The target was the prepilin-type cleavage/methylation protein from Veillonellaceae.

Target sequence: MSMATLAAPIYQKQQKEFVINAYARQLAMHLQVVRTYDFTAPKDKTANIVFQENSYTVHGAGPQWDGSYPCPEGIYIKWKRRNKISFSLHGRGSGTETFYICNKDSTYNMRVVVASQTGRIRLE

Starting binder: SEIIKKIKALQKMIDELIKLNAKLIEALKKGDKKVQKQIEENNKVMKKVLDETQKAIDELEKQ

A model of the two together, with the target as the first chain:
């Protein structure tokens, strides 16, 4: 058994974990845009993010941010409660939402958490 | 207000960081290992921008 045979799977795993972390941070940044949209846009507009297992879609934040953001290959999104999030009352949420950015068997994940009532966004 | 102008500036920074992050992820998938350091640096800036945006929101809520 050669060390090269064992090293390739370990490297691919580490690279995928790095991509998962980067994609999770991208989601957190889009959430911050959607969260702050109420402060910077006309009153009767709403923005939200809708999640699917292979992508998330930003709605109502204007052509600059609206669109679908597919997961990199082998990376998936899961959620605890709802697959949709919007903010009201100047960036407040209505309940804690947790979105998991993970590999297929969920042996590694990065969680994007939106705090109840405040809307504060954190990664864990 | 001044805080709202700051939030708009932070939103613009967020947009640029998202676009760069997406390009770096694609390059990494194509085997360019050097971009891992660039992704790490971009992640540090993203964290700072998230923190600064939260501070601006906190300041706005005090008004």
């Amino acid at each position: 058994m050669s060390m090269a045979t064992l090293a390739a799977p370990i490297y691919q795993k580490q690279q995928k974990e790095f991509v998962i972390n980067a994609y999770a941070r991208q989601l957190a940044m889009h959430l911050q845009v959607v969260r702050t949209y109420d402060f910077t846009a006309p009153k009767d507009k709403t923005a939200n993010i809708v999640f699917q297992e292979n992508s998330y879609t930003v709605h109502g934040a204007g052509p600059q941010w609206d669109g679908s953001y597919p997961c990199p290959e082998g990376i998936y999104i899961k959620w605890k409660r709802r697959n949709k999030i919007s903010f009201s009352l100047h960036g407040r949420g209505s309940g804690t939402e947790t979105f998991y950015i993970c590999n297929k068997d969920s042996t590694y994940n990065m969680r994007v958490v939106v705090a109840s009532q405040t809307g504060r966004i954190r990664l864990e | 207000s001044e805080i709202i102008k700051k939030i708009k500036a932070l939103q613009k920074m967020i947009d640029e960081l998202i676009k760069l992050n997406a390009k770096l992820i694609e390059a990494l998938k194509k085997g360019d290992k050097k971009v891992q350091k660039q992704i790490e640096e971009n992640n540090k800036v993203m964290k700072k921008v998230l923190d600064e945006t939260q501070k601006a929101i906190d300041e706005l809520e005090k008004q």

The structures and binding outcomes described here were all predicted, with no affinity measurements behind them.

The first round changed the binder's leucine 28 to tyrosine, lysine 29 to glutamate, glutamine 54 to arginine and glutamate 61 to aspartate. Afterwards, predicted affinity was far lower, and the starting design remained the reference. The variant could not be placed reliably. Leu28 had rested against the target's Gln15, while Gln54 had hydrogen-bonded to target Arg35 and lain against Arg120. An arginine beside those positive charges may have been repelled, though no mutation was tested alone.

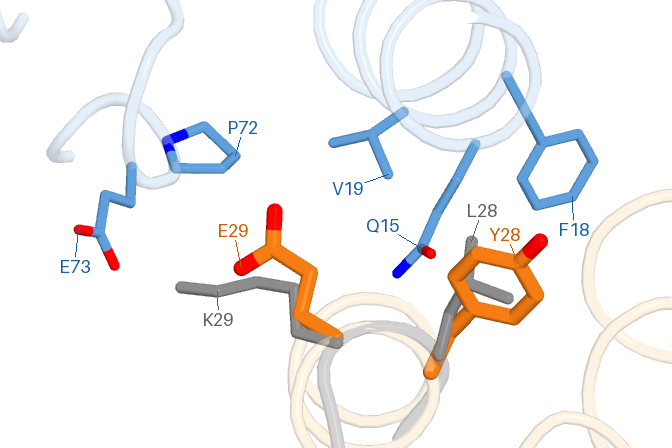
Leucine 28 to tyrosine and lysine 29 to glutamate near target Gln15, Phe18 and Pro72, with old side chains gray, new ones orange and target residues blue. These views use one predicted model apiece and draw its polar contacts as dashes; some don't hold up in repeat predictions, and the text doesn't count them.

In the model, isoleucine 14 to methionine appeared to improve binding, and this variant became the reference. Both side chains, in the binder's first helix, lay against the target's Met29, Gln32 and Val33, so flexible methionine perhaps just fitted this largely nonpolar patch better. Elsewhere, binder Gln11 gained a hydrogen bond to the backbone of target Thr36, and binder Asp58 lost its salt bridge to Arg120.

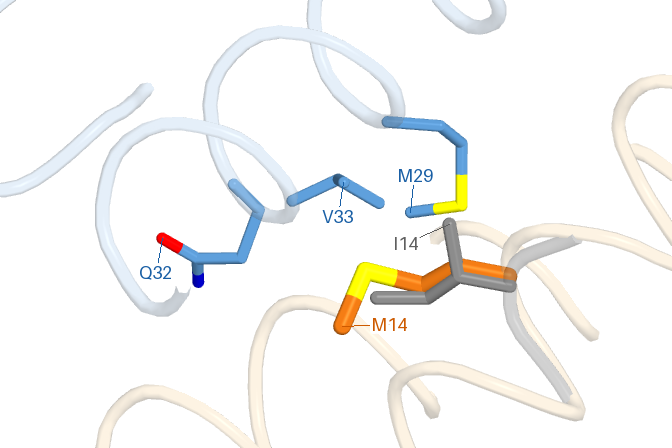
Isoleucine 14 to methionine, with target Met29, Gln32 and Val33.

For isoleucine 18 to glutamine, the takeaway was that predicted binding deteriorated sharply, so the reference stood. Ile18, a turn along from Met14, had nestled against the target's Gln26, Met29 and His30, and with glutamine no dependable binding arrangement emerged. Burying an amide is costly without hydrogen-bonding partners, which suggested that this position needed a hydrophobic side chain.

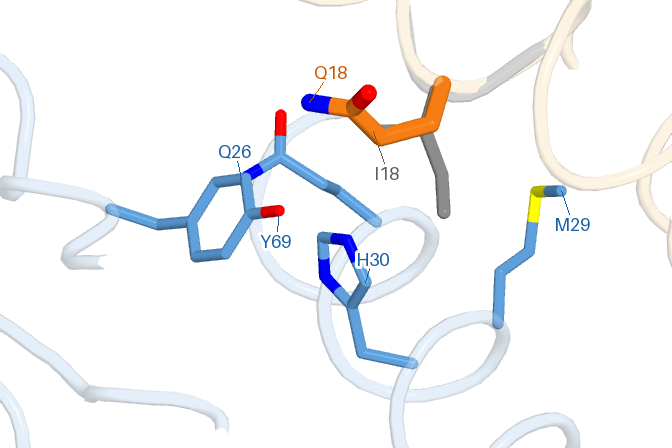
Isoleucine 18 to glutamine, with target Gln26, Met29, His30 and Tyr69.

According to the model, isoleucine 4 to valine probably made little difference to affinity, and it was not kept. Ile4, near the binder's N-terminus, had leaned on the target's Phe39; the shorter valine only grazed that ring and Thr40. This peripheral contact seemed to contribute little.

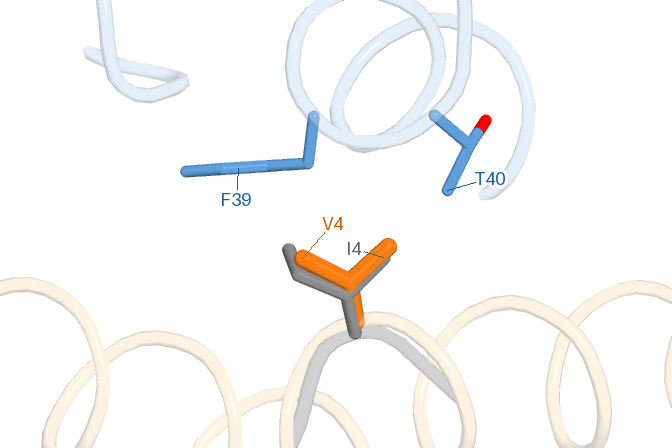
Isoleucine 4 to valine, with target Phe39 and Thr40.

After glutamine 11 to methionine, leucine 28 to histidine, lysine 29 to asparagine and isoleucine 39 to glutamine, computed affinity was much lower, and the reference stayed. The variant had no convincing placement. Gln11 had hydrogen-bonded to the target's Thr36 and Thr40, a role methionine could hardly fill. The binder's Leu28 and Ile39 had both covered target Phe18, and both became polar. Either loss could have mattered.

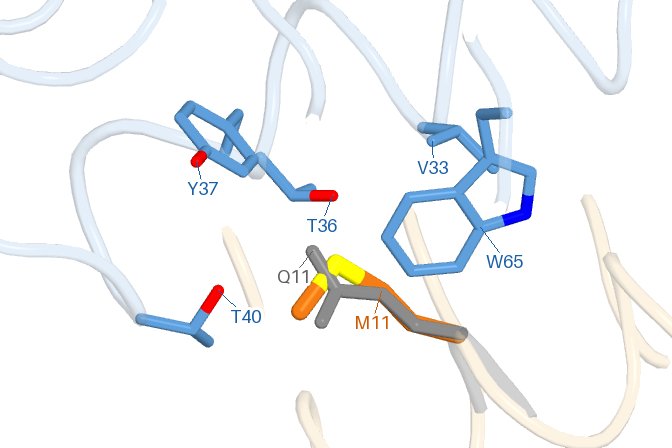
Glutamine 11 to methionine, with the variant laid onto the earlier design's pose, near target Thr36, Thr40 and Trp65.

Glutamate 40 to valine, in the second helix, appeared to leave the modelled binder no better or worse at binding, and was set aside. Glu40 had lain against the target's Phe18, which valine hardly reached. Binder Leu28 picked up target Val19 while Ile39 lost Phe18, so the added hydrophobicity apparently bought no net packing.

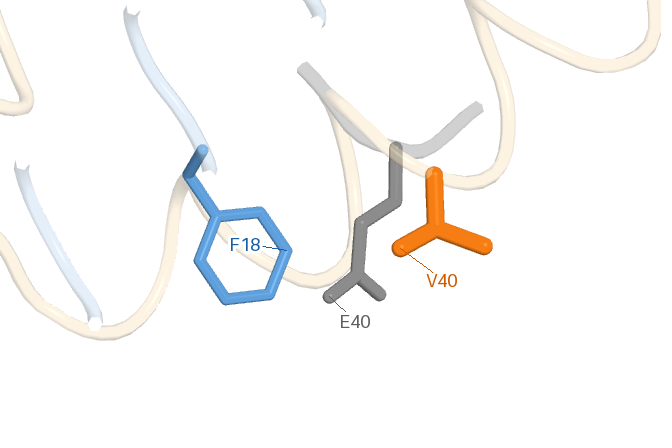
Glutamate 40 to valine, with target Phe18.

The verdict on isoleucine 39 to phenylalanine was that predicted binding improved, making this the reference. Isoleucine had touched only the target's Phe18. The ring also reached target Asn21, Ala22 and Arg25, and the residue's backbone hydrogen-bonded to Arg25. Broader coverage may have helped, but the first helix also adjusted, with Leu17 meeting target Met29 and the binder's Asn21 losing its hydrogen bond to the Ala22 backbone.

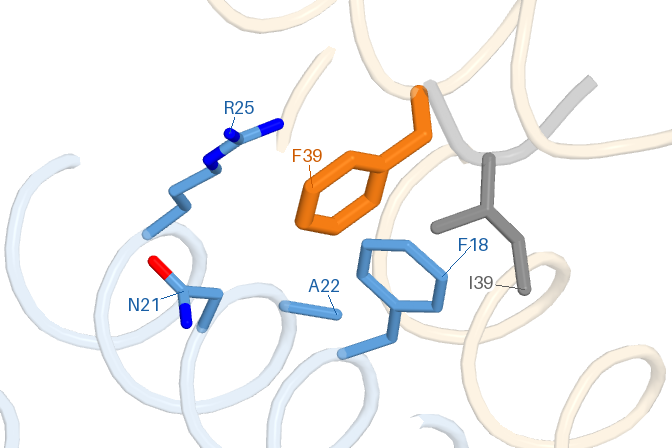
Isoleucine 39 to phenylalanine, with target Phe18, Asn21, Ala22 and Arg25.

By the model's estimate, combining glutamine 11 to phenylalanine, leucine 17 to histidine, asparagine 43 to aspartate and glutamine 54 to aspartate probably lowered affinity a great deal, and none was retained. Asp43 and Asp54 formed salt bridges with the target's Arg25 and Arg35, respectively. However, Phe11 traded the threonine hydrogen bonds for packing on target Val33, Thr36 and Trp65, His17 let go of Met29, and binder Ile4 and Ile7 came off target Phe39. The new charge pairs evidently did not offset the losses.

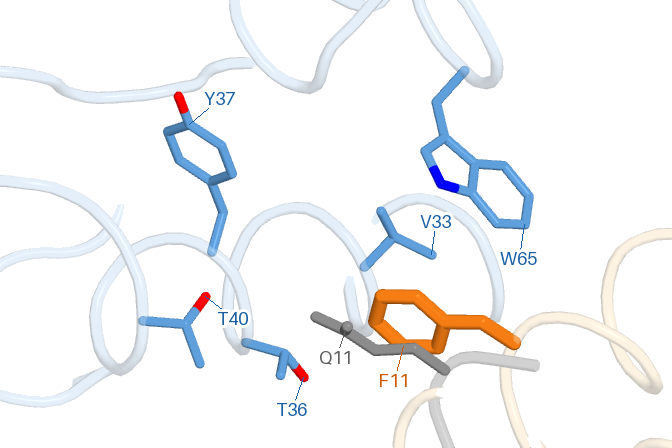
Glutamine 11 to phenylalanine, with target Val33, Thr36, Tyr37, Thr40 and Trp65.

After isoleucine 18 to leucine, glutamine 36 to isoleucine, leucine 50 to methionine and isoleucine 57 to phenylalanine, predicted affinity was higher, and all four entered the reference. Leu18 added the target's Gln26 to Met29 and His30, and Ile36 kept the contact with Phe18. Met50 extended from target Met29 and Ile121 to Ala28 and Gln32. Phe57 held target Arg35 and Phe39 while reaching Thr36 and the loop residues His90 and Gly91. Fuller hydrophobic packing was the likely explanation, although no single mutation could be credited.

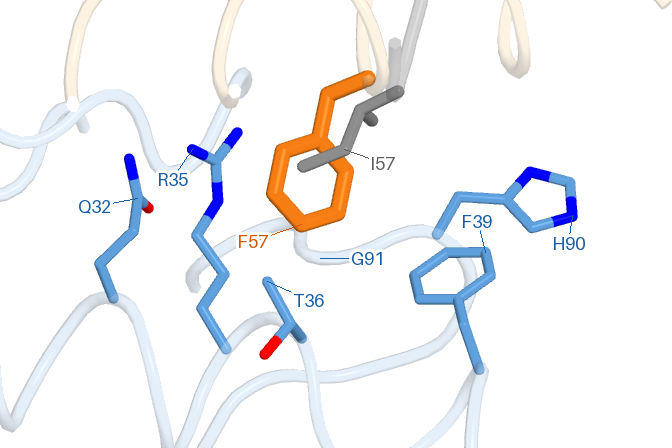
Isoleucine 57 to phenylalanine, with target Arg35, Thr36, Phe39, His90 and Gly91.

In the model, aspartate 15 to glutamate, asparagine 21 to alanine, isoleucine 25 to leucine and leucine 60 to glutamate together appeared to leave binding far worse, so the reference was unchanged. Glu15 still touched the target's Trp65 but lacked aspartate's hydrogen bonds to it and Gln64. Ala21 could not make the bond to the target's Ala22 backbone, which Asn21 had regained. Leu25 only brushed the surface, and Glu60 put a charge against target Phe39. The lost hydrogen bonds were plausible contributors.

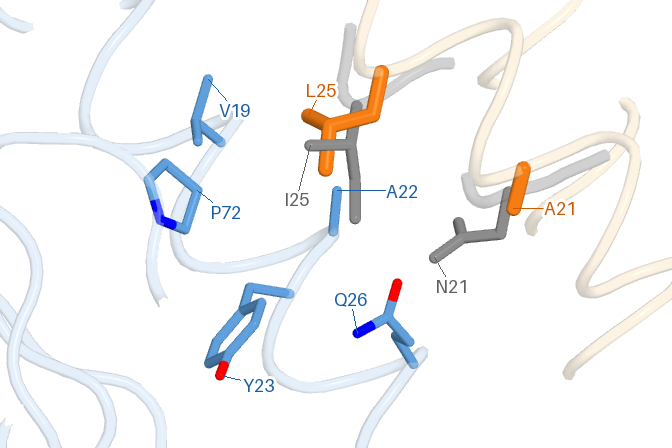
Isoleucine 25 to leucine and asparagine 21 to alanine, with target Val19, Ala22, Tyr23 and Gln26.

For lysine 8 to aspartate, methionine 14 to leucine, lysine 33 to serine and glutamate 61 to aspartate, the upshot was that computed binding held roughly steady, and the reference remained. Asp8 drew back from the target's Thr40, and Leu14 kept Met29 and Gln32 but lost Val33. Ser33 added a hydrogen bond to target Tyr11, while Asp61 preserved a salt bridge to Arg92. Small gains and losses may have cancelled.

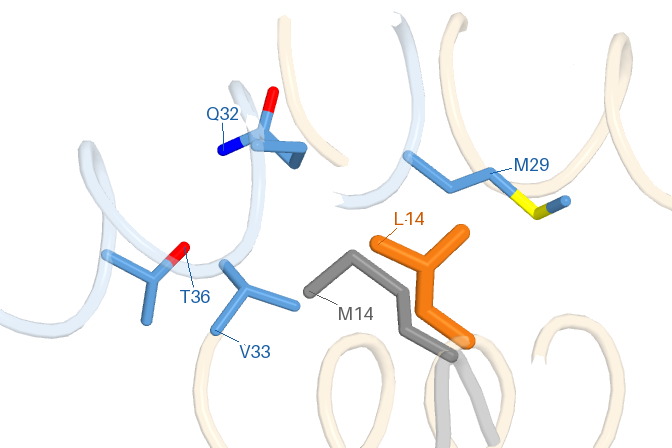
Methionine 14 to leucine, with target Met29, Gln32, Val33 and Thr36.

According to the model, lysine 30 to leucine, phenylalanine 39 to isoleucine, glutamine 54 to arginine and glutamate 61 to valine probably cut affinity severely, and the set was dropped. The binder sat differently, with residue 39 moving from the target's Phe18 to Thr36 and the other mutated residues making no lasting contact. Gln54's bond to target Arg35 and Glu61's salt bridge to Arg92 were gone. Adding positive charge and removing negative charge opposite these arginines may have dislodged the second helix.

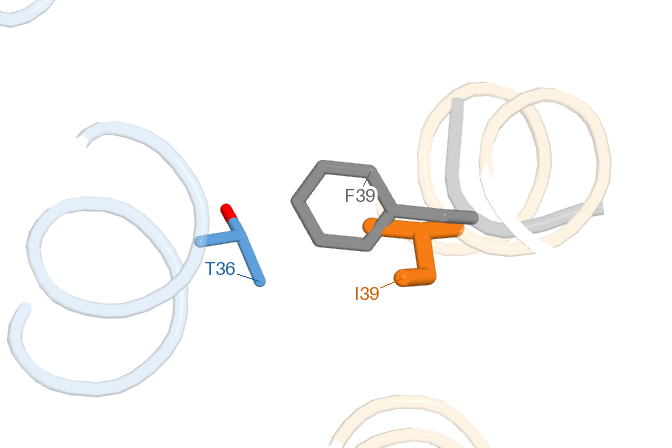
Phenylalanine 39 to isoleucine near target Thr36, with the old binder laid onto the new pose.

After glutamate 61 to aspartate alone, predicted affinity was about the same, and the reference stood. The shorter acid, near the binder's C-terminus, still paired with the target's Arg92, so chain length seemed unimportant there. This made it a less likely culprit in the first round, albeit in a different background.

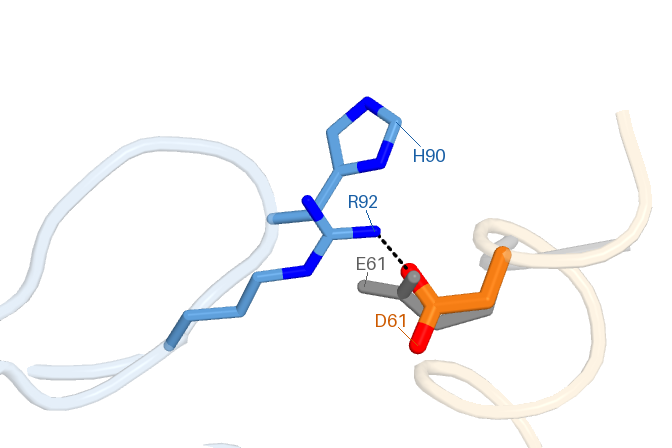
Glutamate 61 to aspartate, with target His90 and Arg92.

Phenylalanine 39 to alanine appeared to leave modelled binding essentially unchanged, and was not adopted. Alanine gave up the ring's contacts with the target's Phe18, Asn21 and Ala22, while binder Leu17 and Val49 settled against target Met29. The contacts did not readily explain why a ring that had helped earlier was now dispensable; perhaps the packing acquired since then compensated.

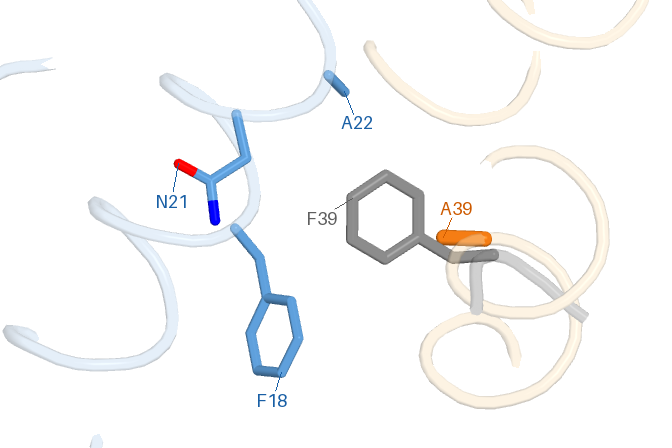
Phenylalanine 39 to alanine, with target Phe18, Asn21 and Ala22.

The takeaway for isoleucine 25 to leucine alone was that predicted binding held about level, leaving the reference in place. Leucine kept the target's Ala22 and exchanged Gln26 for Val19. Either branched side chain seemed to serve, which pointed to the accompanying mutations as the cause of the drop in round ten.

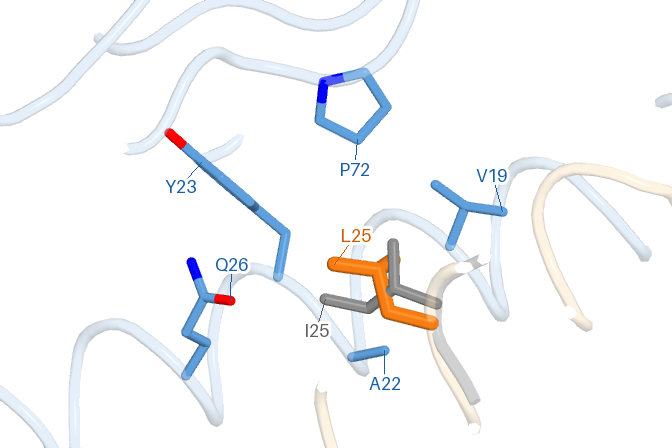
Isoleucine 25 to leucine, with target Val19, Ala22, Tyr23 and Gln26.

By the model's estimate, asparagine 21 to lysine, leucine 28 to isoleucine, phenylalanine 39 to leucine and threonine 53 to histidine probably reduced affinity greatly, and none was kept. No trustworthy complex emerged. The binder's Asn21 had bonded to the target's Ala22 backbone, Leu28 had covered Phe18, and Thr53 had sat against Gln32, where histidine might have been too bulky. Since position 39 had tolerated alanine, suspicion fell mainly on the other three.

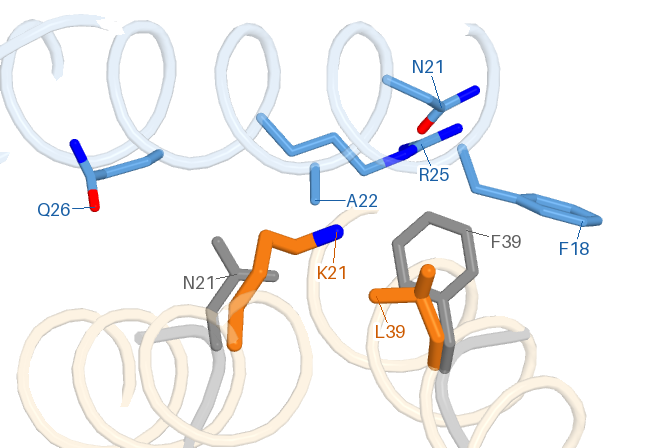
Phenylalanine 39 to leucine and asparagine 21 to lysine, with the variant laid onto the earlier design's pose, near target Phe18, Ala22 and Arg25.

The best design was therefore the one from round nine, carrying Met14, Leu18, Ile36, Phe39, Met50 and Phe57. It was predicted to bind far better than the start, with a confidently modelled interface.

Final binder: SEIIKKIKALQKMMDELLKLNAKLIEALKKGDKKVIKQFEENNKVMKKVMDETQKAFDELEKQ

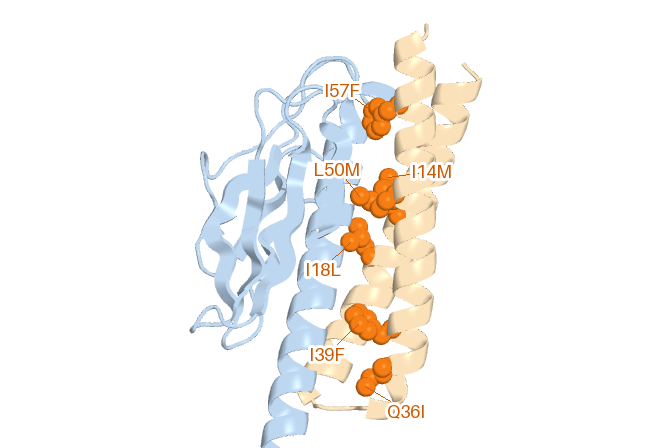
The whole final complex, with the target pale blue, the binder pale orange and side chains that differ from the start as orange spheres.

Overall, the predictions favored two helices presenting hydrophobic side chains to the target's helical stretch from Phe18 to Phe39. Binder positions 14, 18, 46 and 50 surrounded target Met29, with methionine favored at 14 and isoleucine or leucine, rather than glutamine, at 18. Met50 and Phe57 belonged to a beneficial set, the latter reaching the target's His90 loop. Binder Leu28, Ile36 and Phe39 covered target Phe18, although the ring at 39 was ultimately optional, and positions 4, 25 and 40 tolerated modest changes.

Around that core, the favored designs kept binder Gln11 bonded to target Thr36 and Thr40, Asp15 to Gln64 and Trp65, Asn21 to the Ala22 backbone, and Gln54 to Arg35, with either acid at 61 facing Arg92. Every variant that replaced binder Gln11, Asp15, Asn21, Leu28 or Gln54 was predicted to bind far worse, though always with other mutations present. The predictions thus argued against burying a polar group at 18, placing arginine at 54 beside the target's arginines, or counting on new salt bridges to replace existing hydrogen bonds and packing.